Notebook: minibinder variants against an alphaproteobacterial tail terminator

A glutamate in a strand of the target, followed directly by a proline and a leucine, was the most distinctive residue of this site. It put a negative charge beside a greasy patch, so a binder had to answer both. The target was the tail terminator protein from Alphaproteobacteria, and the binder was a 63-residue minibinder with two helices joined by a loop.

Target sequence: MPSTRERVLQAVADLLKTALPQAAHSRNEVKPQIIPAGGFVNVDDGDPGEPEVTLNPTTYIFSHEIPVEVAANGTRSLSAEARLDAMLQAIGTAVAADRTLGGLCDYLLVSAATTEPLTAEGAPVSRAALIGITAVYGTPDPLN

Starting binder sequence: QRLRRRKRKKKKRKLLKKLWRKLFKEMRKEAGSNGGGVVFYFFFRRAYKKAKKIERKKEKKKQ

Folding the sequences together gives this model.
């Protein structure tokens, strides 16, 4: 059975796949990729950070920031901005519908998006966003 | 102590966003306009490494 950290990361990735079934999905991708028609989503493991420790019983509580990179192409009928916005709205809705990952974590938070264009010219134009999904979860063992 | 940790996390997130945006700006200046399919670069990990290097350097100065 995977660690709580890995189960949380997997559940976040699965939540995003369910929210955006037409997008390509990757985890910890670093190599350049062509953006398919449905867009691209990359989940980075991020850094669980330093936990808070509570006693009785000993519990390590993580506020684990999970970066997510999202990309979309524009079309002649719908801009890259609009298509990216729709993807971000779908992610927000999916998190709001399952803030505990079915009880795997205490709660999820989603950050505001930071966006950038991918190209300066040409049609279609493409655009990327960086968001953070923070999962708060406790475990009796920080490596499990 | 909890307030200091929250302020450090907020500063780290701001730095990561800034570095992430900068990498895209640099890429656009070098690449120019490309015709066919647009290539998506996953700059988060590169921005993260840069941010950690900056953070480690600041910790050394304060010691």
């Amino acid at each position: 059975m995977p660690s709580t950290r890995e189960r949380v990361l997997q559940a976040v990735a699965d939540l995003l796949k369910t929210a955006l079934p037409q997008a390509a999905h990757s985890r910890n991708e670093v190599k350049p990729q062509i953006i398919p028609a449905g867009g691209f989503v990359n989940v980075d493991d991020g850094d669980p950070g330093e936990p808070e420790v509570t006693l009785n019983p000993t519990t390590y509580i993580f506020s684990h920031e999970i970066p997510v990179e999202v990309a979309a192409n524009g079309t002649r009928s719908l801009s890259a901005e609009a298509r990216l916005d729709a993807m971000l709205q779908a992610i927000g809705t999916a998190v709001a519908a399952d803030r505990t990952l079915g009880g795997l974590c205490d709660y999820l938070l989603v950050s505001a998006a930071t966006t950038e264009p991918l190209t300066a010219e040409g049609a279609p134009v493409s655009r990327a966003a960086l968001i953070g999904i923070t999962a708060v979860y406790g475990t009796p063992d920080p490596l499990n | 102590q909890r307030l200091r940790r929250r302020k450090r996390k907020k500063k780290k997130r701001k730095l990561l966003k800034k570095l992430w945006r900068k990498l895209f700006k640099e890429m656009r200046k070098e690449a120019g306009s490309n015709g066919g399919g647009v290539v998506f670069y996953f700059f988060f990990r590169r921005a993260y490494k840069k941010a950690k290097k900056i953070e480690r350097k600041k910790e050394k100065k304060k010691q």

The glutamate was target E116. In the starting model, binder R21 and R28 on helix 1 formed salt bridges with it, while W20 and F24 lay against it. The binder's loop ran beside target I35 and Q33, and helix 2 placed F44 and R45 near target D44. All structures and outcomes here were computed; each verdict is a structure prediction model's opinion of the interface, not a bench measurement. Each trial was compared with the parent sequence, meaning the best design so far.

Trial 1. The mutations were F to V at position 24 and K to R at position 25, both on helix 1. This variant was predicted to be a stronger binder than the parent sequence, and it became the new parent. F24 had rested on target E116, L118 and A128; V24 kept only E116. K25 had made marginal contact with E116, whereas R25 formed a salt bridge with it. The added charge pairing probably helped, though the two mutations were not separated.

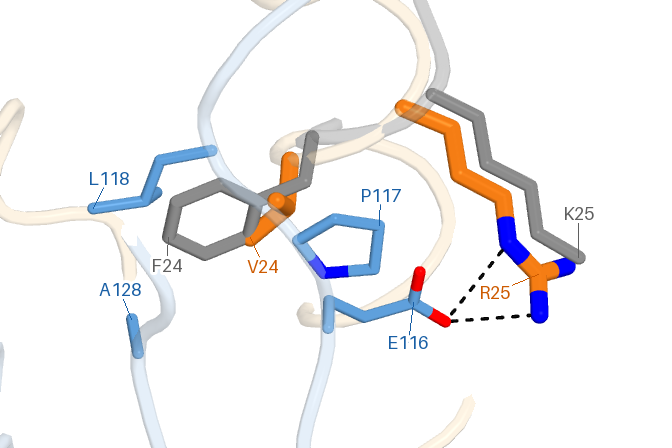
Close-up of F24V and K25R near target E116, P117, L118 and A128, with the old side chains gray, the new ones orange and the target's residues blue. These views use one predicted model apiece and draw its polar contacts as dashes; the text counts only contacts that most of the models share.

Trial 2. The mutations were R to D at position 25 and R to K at position 28, on helix 1. Predicted binding to the target dropped sharply, and the parent sequence stayed. R25 had paired with target E116. R28 had also paired with it, bonded to the backbone of P117 and covered L118, T119 and A120. The variant had no reliable predicted placement, so its new contacts could not be read. An aspartate close to E116 would set like charges together, a likely cause of the loss.

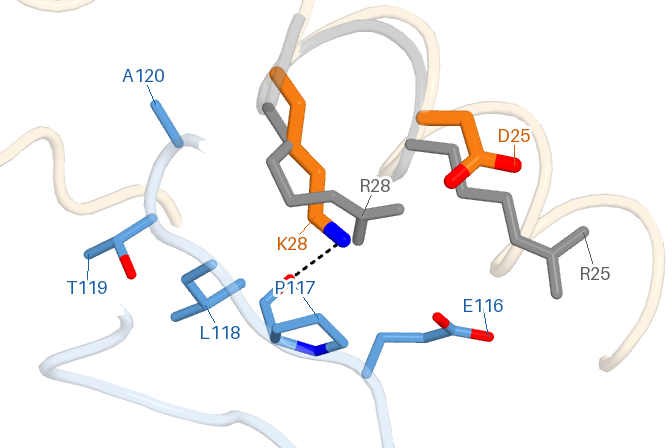
Close-up of R25D and R28K beside target E116, P117, L118, T119 and A120.

Trial 3. The mutations were R to F at position 25, R to L at position 28 and R to W at position 45. Following them, the modelled complex showed badly impaired binding, and the parent sequence was kept. The two helix 1 arginines had paired with target E116, and R45 on helix 2 had paired with D44 while lying against V30. Again the model could not place the variant with confidence. All three replacements were uncharged, so lost pairing with the target's acids may have contributed; no single mutation could be blamed.

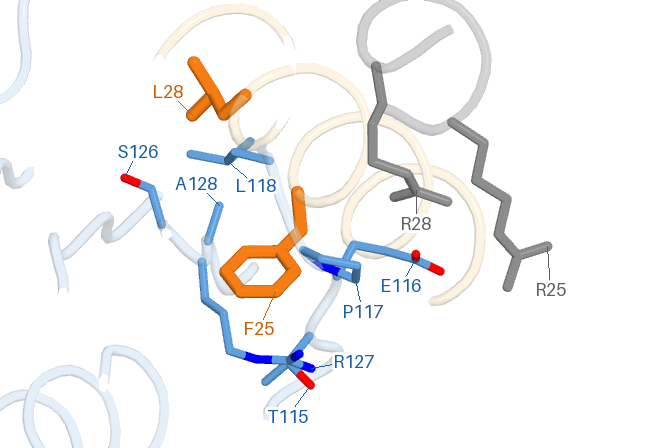
Close-up of R25F and R28L, with the variant laid onto the earlier design's pose, near target T115, E116, P117, L118, S126, R127 and A128.

Trial 4. The mutations were V to Y at position 24 on helix 1 and Y to W at position 41 in the loop. Predicted target binding was greatly diminished, and the parent sequence stayed. V24 had touched target E116, and Y41 had sat against P32. The variant's position on the target was too uncertain to interpret. Both new side chains were larger than the old ones, so crowding was possible, but the contacts did not show which one mattered.

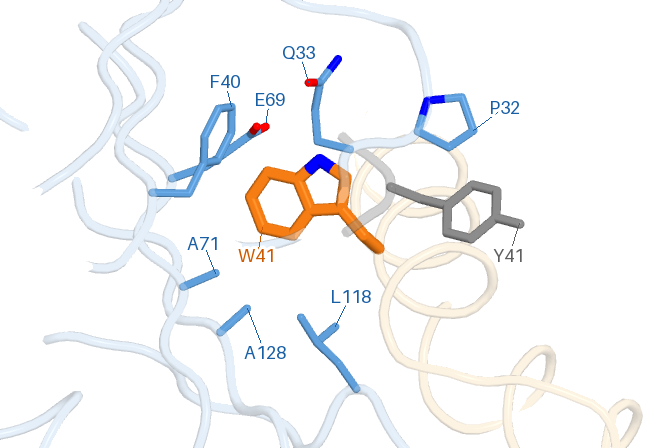
Close-up of Y41W near target P32, Q33, F40, E69, A71, L118 and A128.

Trial 5. The mutations were R to V at position 28, F to P at position 43 and F to Y at position 44. Computationally, this binder bound favorably compared with the parent sequence, and it was carried forward. V28 gave up the salt bridge with target E116 and the bond to the backbone of P117, but still covered L118, T119 and A120. P43 lost a backbone hydrogen bond to E69. Y44 kept every contact of F44: D44, P67, E69 and L130, plus its own backbone bond to E69. The nonpolar valine may have suited the greasy surface at L118 and A120, though the three mutations arrived together.

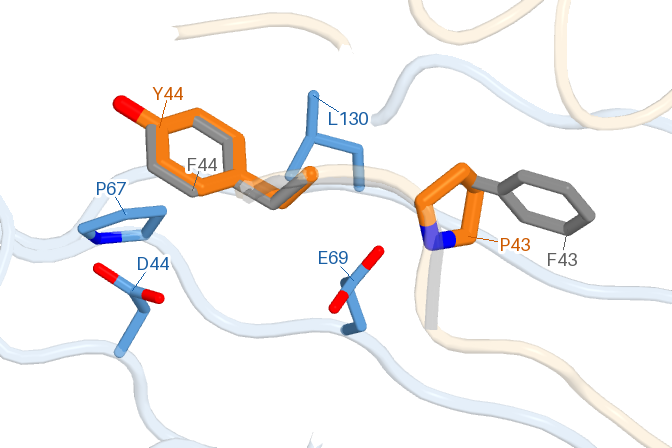
Close-up of F43P and F44Y near target D44, P67, E69 and L130.

Trial 6. The mutations were F to L at position 42 in the loop and Y to F at position 44 on helix 2. The variant was predicted to be a weaker binder than the parent sequence, which was retained. L42 lost target Q33 but reached V30 and E69, while F44 kept all the contacts of Y44. Nearby, binder V38 lost L118 and S126. Leucine lacks phenylalanine's aromatic ring, which may have loosened the loop's fit, but the contacts gave no clear verdict on either mutation.

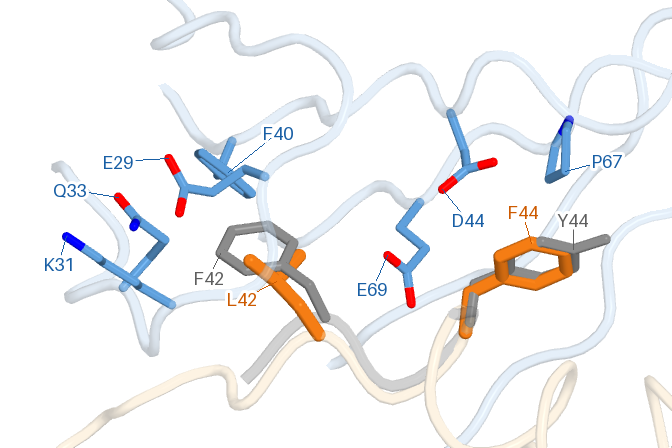
Close-up of F42L and Y44F near target E29, K31, Q33, F40, D44, P67 and E69.

Trial 7. The mutations were F to E at position 40 in the loop and Y to E at position 44 on helix 2. Predicted binding fell by a large margin, and the parent sequence stayed. Binder F40 had covered target I35, E69, L118 and A128, and Y44 had covered D44, P67, E69 and L130. No dependable placement was obtained for the variant. Two new negative charges beside the target's D44 and E69 would be expected to repel.

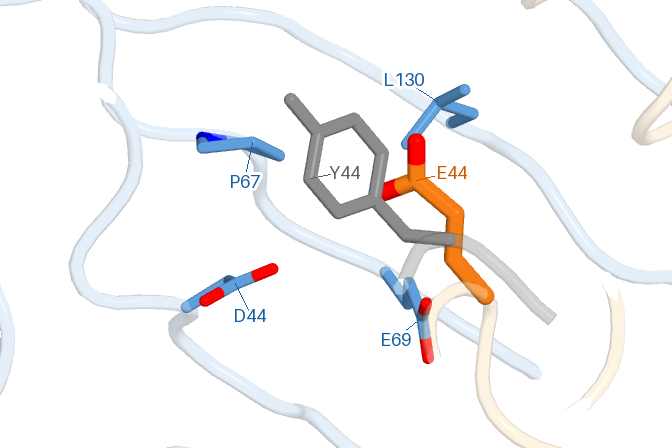
Close-up of Y44E near target D44, P67, E69 and L130.

Trial 8. The mutations were R to K at position 25, F to W at position 42 and R to M at position 45. The modelled complex showed severely impaired binding, so the parent sequence was kept. W42 held the old contacts of F42 and added target V30, E69 and a hydrogen bond to the backbone of K31. Meanwhile, K25 lost the salt bridge with E116, M45 lost the one with D44, and V38 lost its backbone pairing with I35. The lost charge pairs probably outweighed the tryptophan's gains.

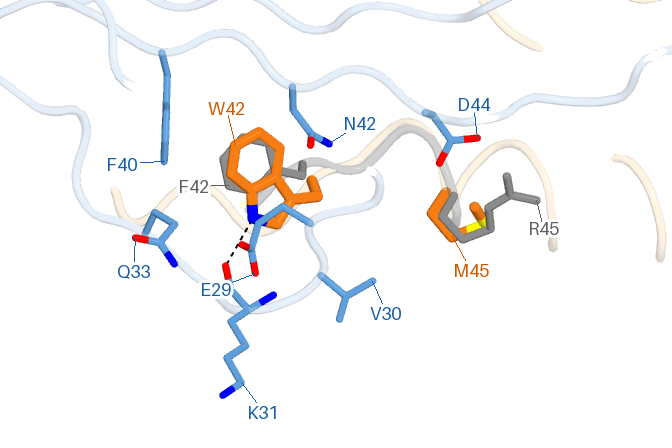
Close-up of F42W and R45M near target E29, V30, K31, Q33, F40, N42 and D44.

Trial 9. The mutations were R to Y at position 13, V to Y at position 38 and K to Y at position 52. Target binding was predicted to be diminished, and the parent sequence remained. Y13 exchanged a salt bridge with target E65 for a hydrogen bond to S111. Y38 kept its backbone bond with I35, but its side chain left I35, L118, T119 and S126 for N73. Position 52 had no steady contact before or after. Tyrosine may have been too large for the spot V38 had filled, although the lost charge at position 13 could also have counted.

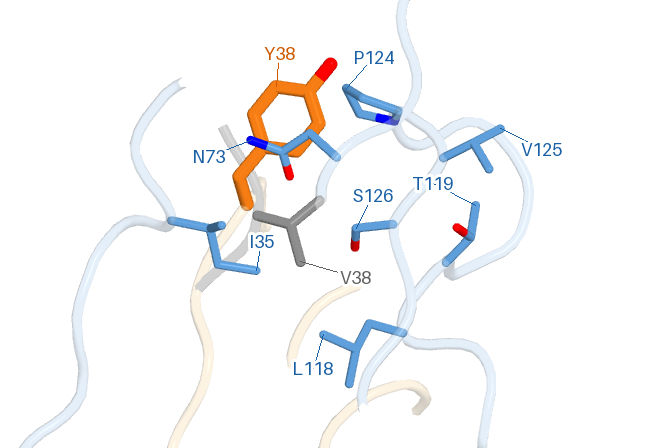
Close-up of V38Y near target I35, N73, L118, T119, P124, V125 and S126.

Trial 10. The mutations were K to R at position 9 on helix 1 and Y to P at position 41 in the loop. Computationally, this binder bound favorably compared with the parent sequence and replaced it. R9 lost the hydrogen bond K9 had made to target S63, and P41 only grazed V30 and P32. W20 and R21 also lost some contact with E116, though R21 kept its salt bridge. In return, binder V39 reached Q33 and I34, and binder F40 met target F40. These gains and losses pointed both ways and did not fully explain the result.

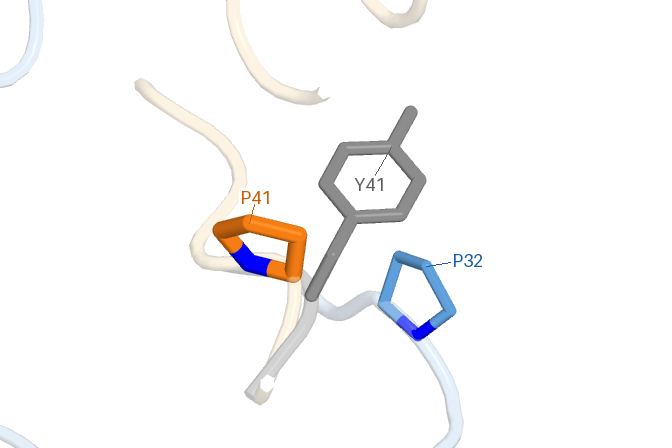
Close-up of Y41P near target P32.

Trial 11. The mutations were K to R at position 17 on helix 1 and F to I at position 40 in the loop. The variant was predicted to be a weaker binder than the parent sequence, which stayed. R17 kept target T114 and added hydrogen bonds to S111 and to the backbone of A112. I40 kept its backbone bond with Q33 and its contacts with I35, F40 and A71, but lost E69, L118 and A128. The smaller, non-aromatic side chain probably covered less of the target.

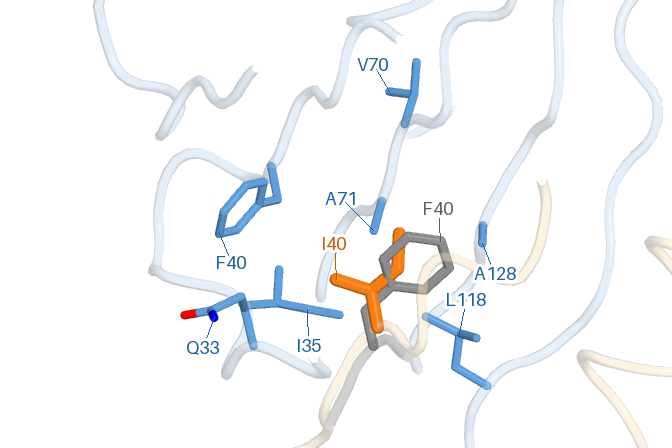
Close-up of F40I near target Q33, I35, F40, V70, A71, L118 and A128.

Trial 12. The mutations were R to P at position 21 and R to Y at position 25, both on helix 1. Predicted binding dropped steeply, and the parent sequence was kept. Both arginines had formed salt bridges with target E116, and R21 had also rested on T114. The variant could not be placed confidently. Removing two positive charges that faced E116 was a likely part of the loss, with the shares of the two mutations unknown.

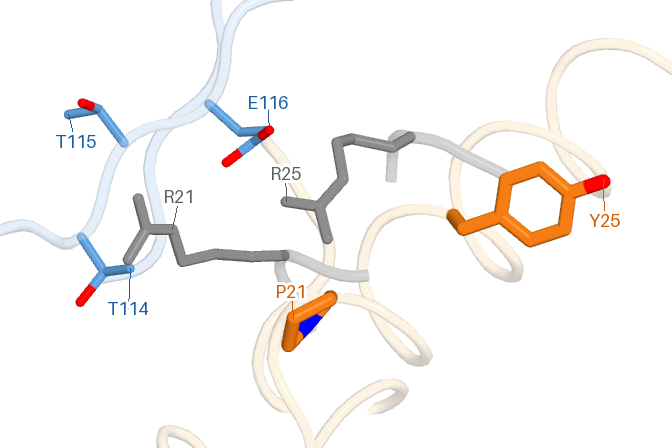
Close-up of R21P and R25Y, with the variant laid onto the earlier design's pose, near target T114, T115 and E116.

Trial 13. The mutations were Q to M at position 1 and K to R at position 12. The modelled complex showed essentially unchanged binding, and the parent sequence was not replaced. Position 1, at the binder's start, had no steady target contact in either form. R12, on helix 1, formed a salt bridge with target D47 that K12 had not made. That extra pair may have added little because it lay at an already charged, polar spot.

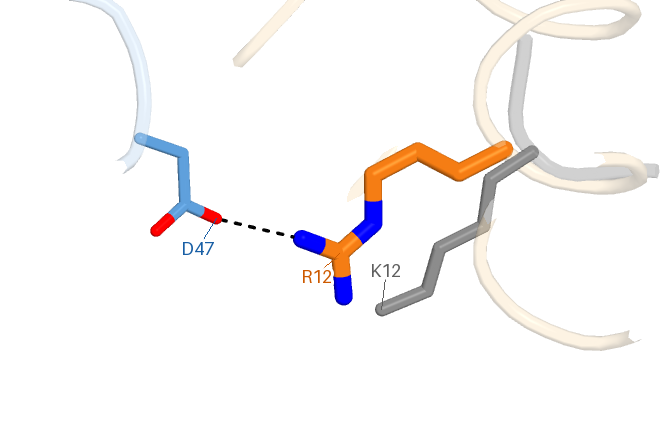
Close-up of K12R near target D47.

Trial 14. The mutations were K to R at position 17, L to F at position 19 and S to L at position 33. Target binding was predicted to be strongly diminished, and the parent sequence stayed. K17 had rested on target T114, L19 on helix 1 had no steady target contact, and S33 in the loop had only brushed A120, E121 and A123. With no trustworthy placement for the variant, the contacts did not explain the loss or separate the three mutations.

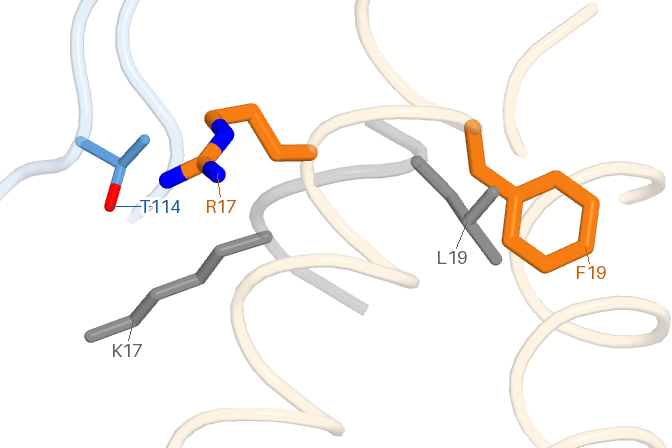
Close-up of K17R and L19F, with the variant laid onto the earlier design's pose, near target T114.

Trial 15. The mutations were K to R at position 12, V to G at position 38 and F to I at position 40. Computationally, this binder bound comparably to the parent sequence, which was kept. R12 again paired with target D47. G38 kept the backbone bond with I35 but lost the side-chain contacts with I35, L118 and S126. I40 lost E69 and A128 yet held L118. W20 and R21 regained contact with E116. Gains elsewhere may have balanced the smaller loop side chains, but the contacts could not settle it.

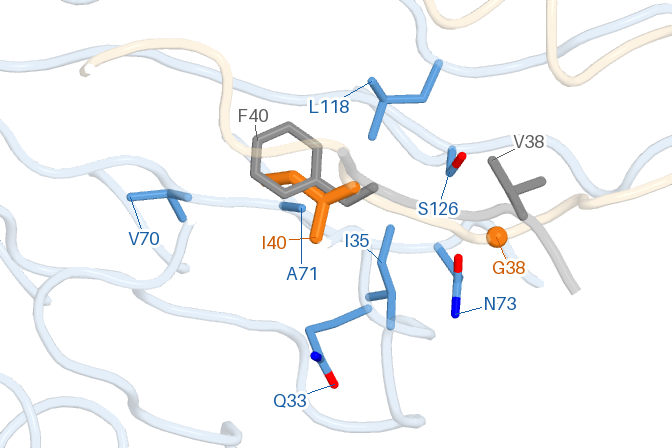
Close-up of V38G and F40I near target Q33, I35, V70, A71, N73, L118 and S126.

Trial 16. The mutations were W to M at position 20, F to K at position 42 and Y to G at position 44. The variant was predicted to be a far weaker binder than the parent sequence, which remained. W20 had hydrogen-bonded to target E69 and covered A128, A129 and L130; F42 had covered E29, V30, Q33, F40 and N42; and Y44 had covered D44, P67, E69 and L130. The variant's pose was not dependable. Losing three aromatic side chains at once probably stripped away much of the contact surface.

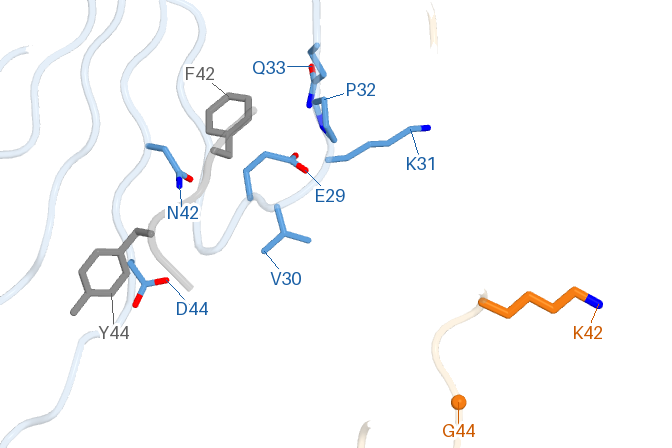
Close-up of F42K and Y44G, with the variant laid onto the earlier design's pose, near target E29, V30, K31, P32, Q33, N42 and D44.

Trial 17. The mutations were Q to M at position 1 and F to I at position 40. Predicted binding dropped, and the parent sequence stayed. Position 1 again had no steady contact, which left F40I as the likelier cause. I40 kept the backbone bond with target Q33 but lost E69, L118 and A128, as in trial 11. The smaller side chain probably left part of that surface uncovered, even though W20 and F42 each gained a contact.

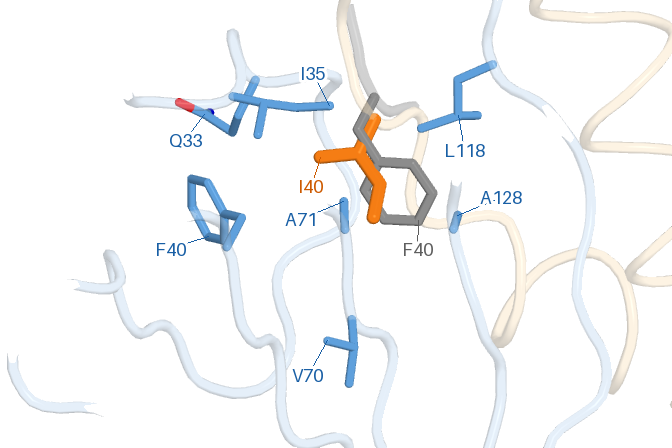
Close-up of F40I near target Q33, I35, F40, V70, A71, L118 and A128.

Trial 18. The mutations were V to L at position 38 and V to A at position 39, neighbors in the loop. The modelled complex showed impaired binding, and the parent sequence was kept. L38 lost the backbone bond with target I35 and kept only faint contacts around it. A39 held P32 but lost Q33 and I34. The changes in side-chain size probably spoiled the loop's fit, though the two positions were not tested apart.

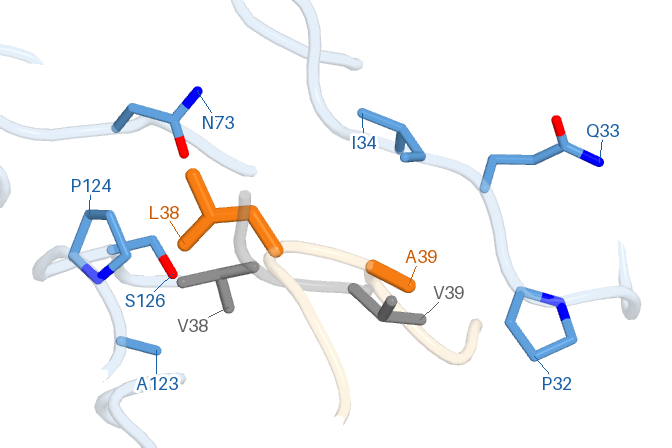
Close-up of V38L and V39A near target P32, Q33, I34, N73, A123, P124 and S126.

The overall best was the design from trial 10, predicted to bind far better than the starting binder. It carried K9R, F24V, K25R, R28V, Y41P, F43P and F44Y.

Final binder sequence: QRLRRRKRRKKKRKLLKKLWRKLVREMVKEAGSNGGGVVFPFPYRRAYKKAKKIERKKEKKKQ

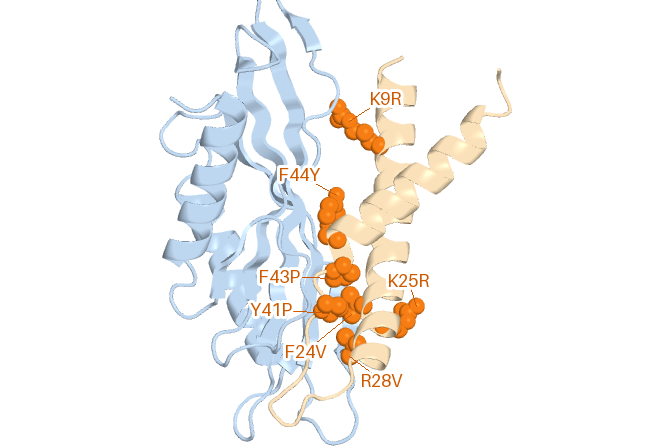
The whole final complex, with the target pale blue, the binder pale orange and the side chains that differ from the start shown as orange spheres.

What this target wants from a binder, as far as the predictions go, is positive charge at its acids and well-fitted nonpolar side chains between them. On helix 1, they favor arginine at positions 21 and 25, facing target E116; every departure from R25 came with a large predicted loss, though always alongside other mutations. Position 28 need not be charged, since valine there was part of an improved design. At position 20, tryptophan spans E69 to L130, and the one variant without it fared far worse.

In the loop, the predictions favor phenylalanine at position 40: isoleucine lost contacts in every trial and never improved binding. F42 also looks worth keeping, as none of its replacements came with a gain. V38 and V39 appear to want their modest size, although glycine at 38 was tolerated in one combination. On helix 2, an aromatic at position 44 and arginine at position 45, near target D44, are favored.

The predictions advise against negative charge near E116, D44 or E69, and against swapping several contact residues at once. An added salt bridge to D47 brought no predicted gain. Most mutations were tested in groups, so these preferences remain inferences to be checked one position at a time.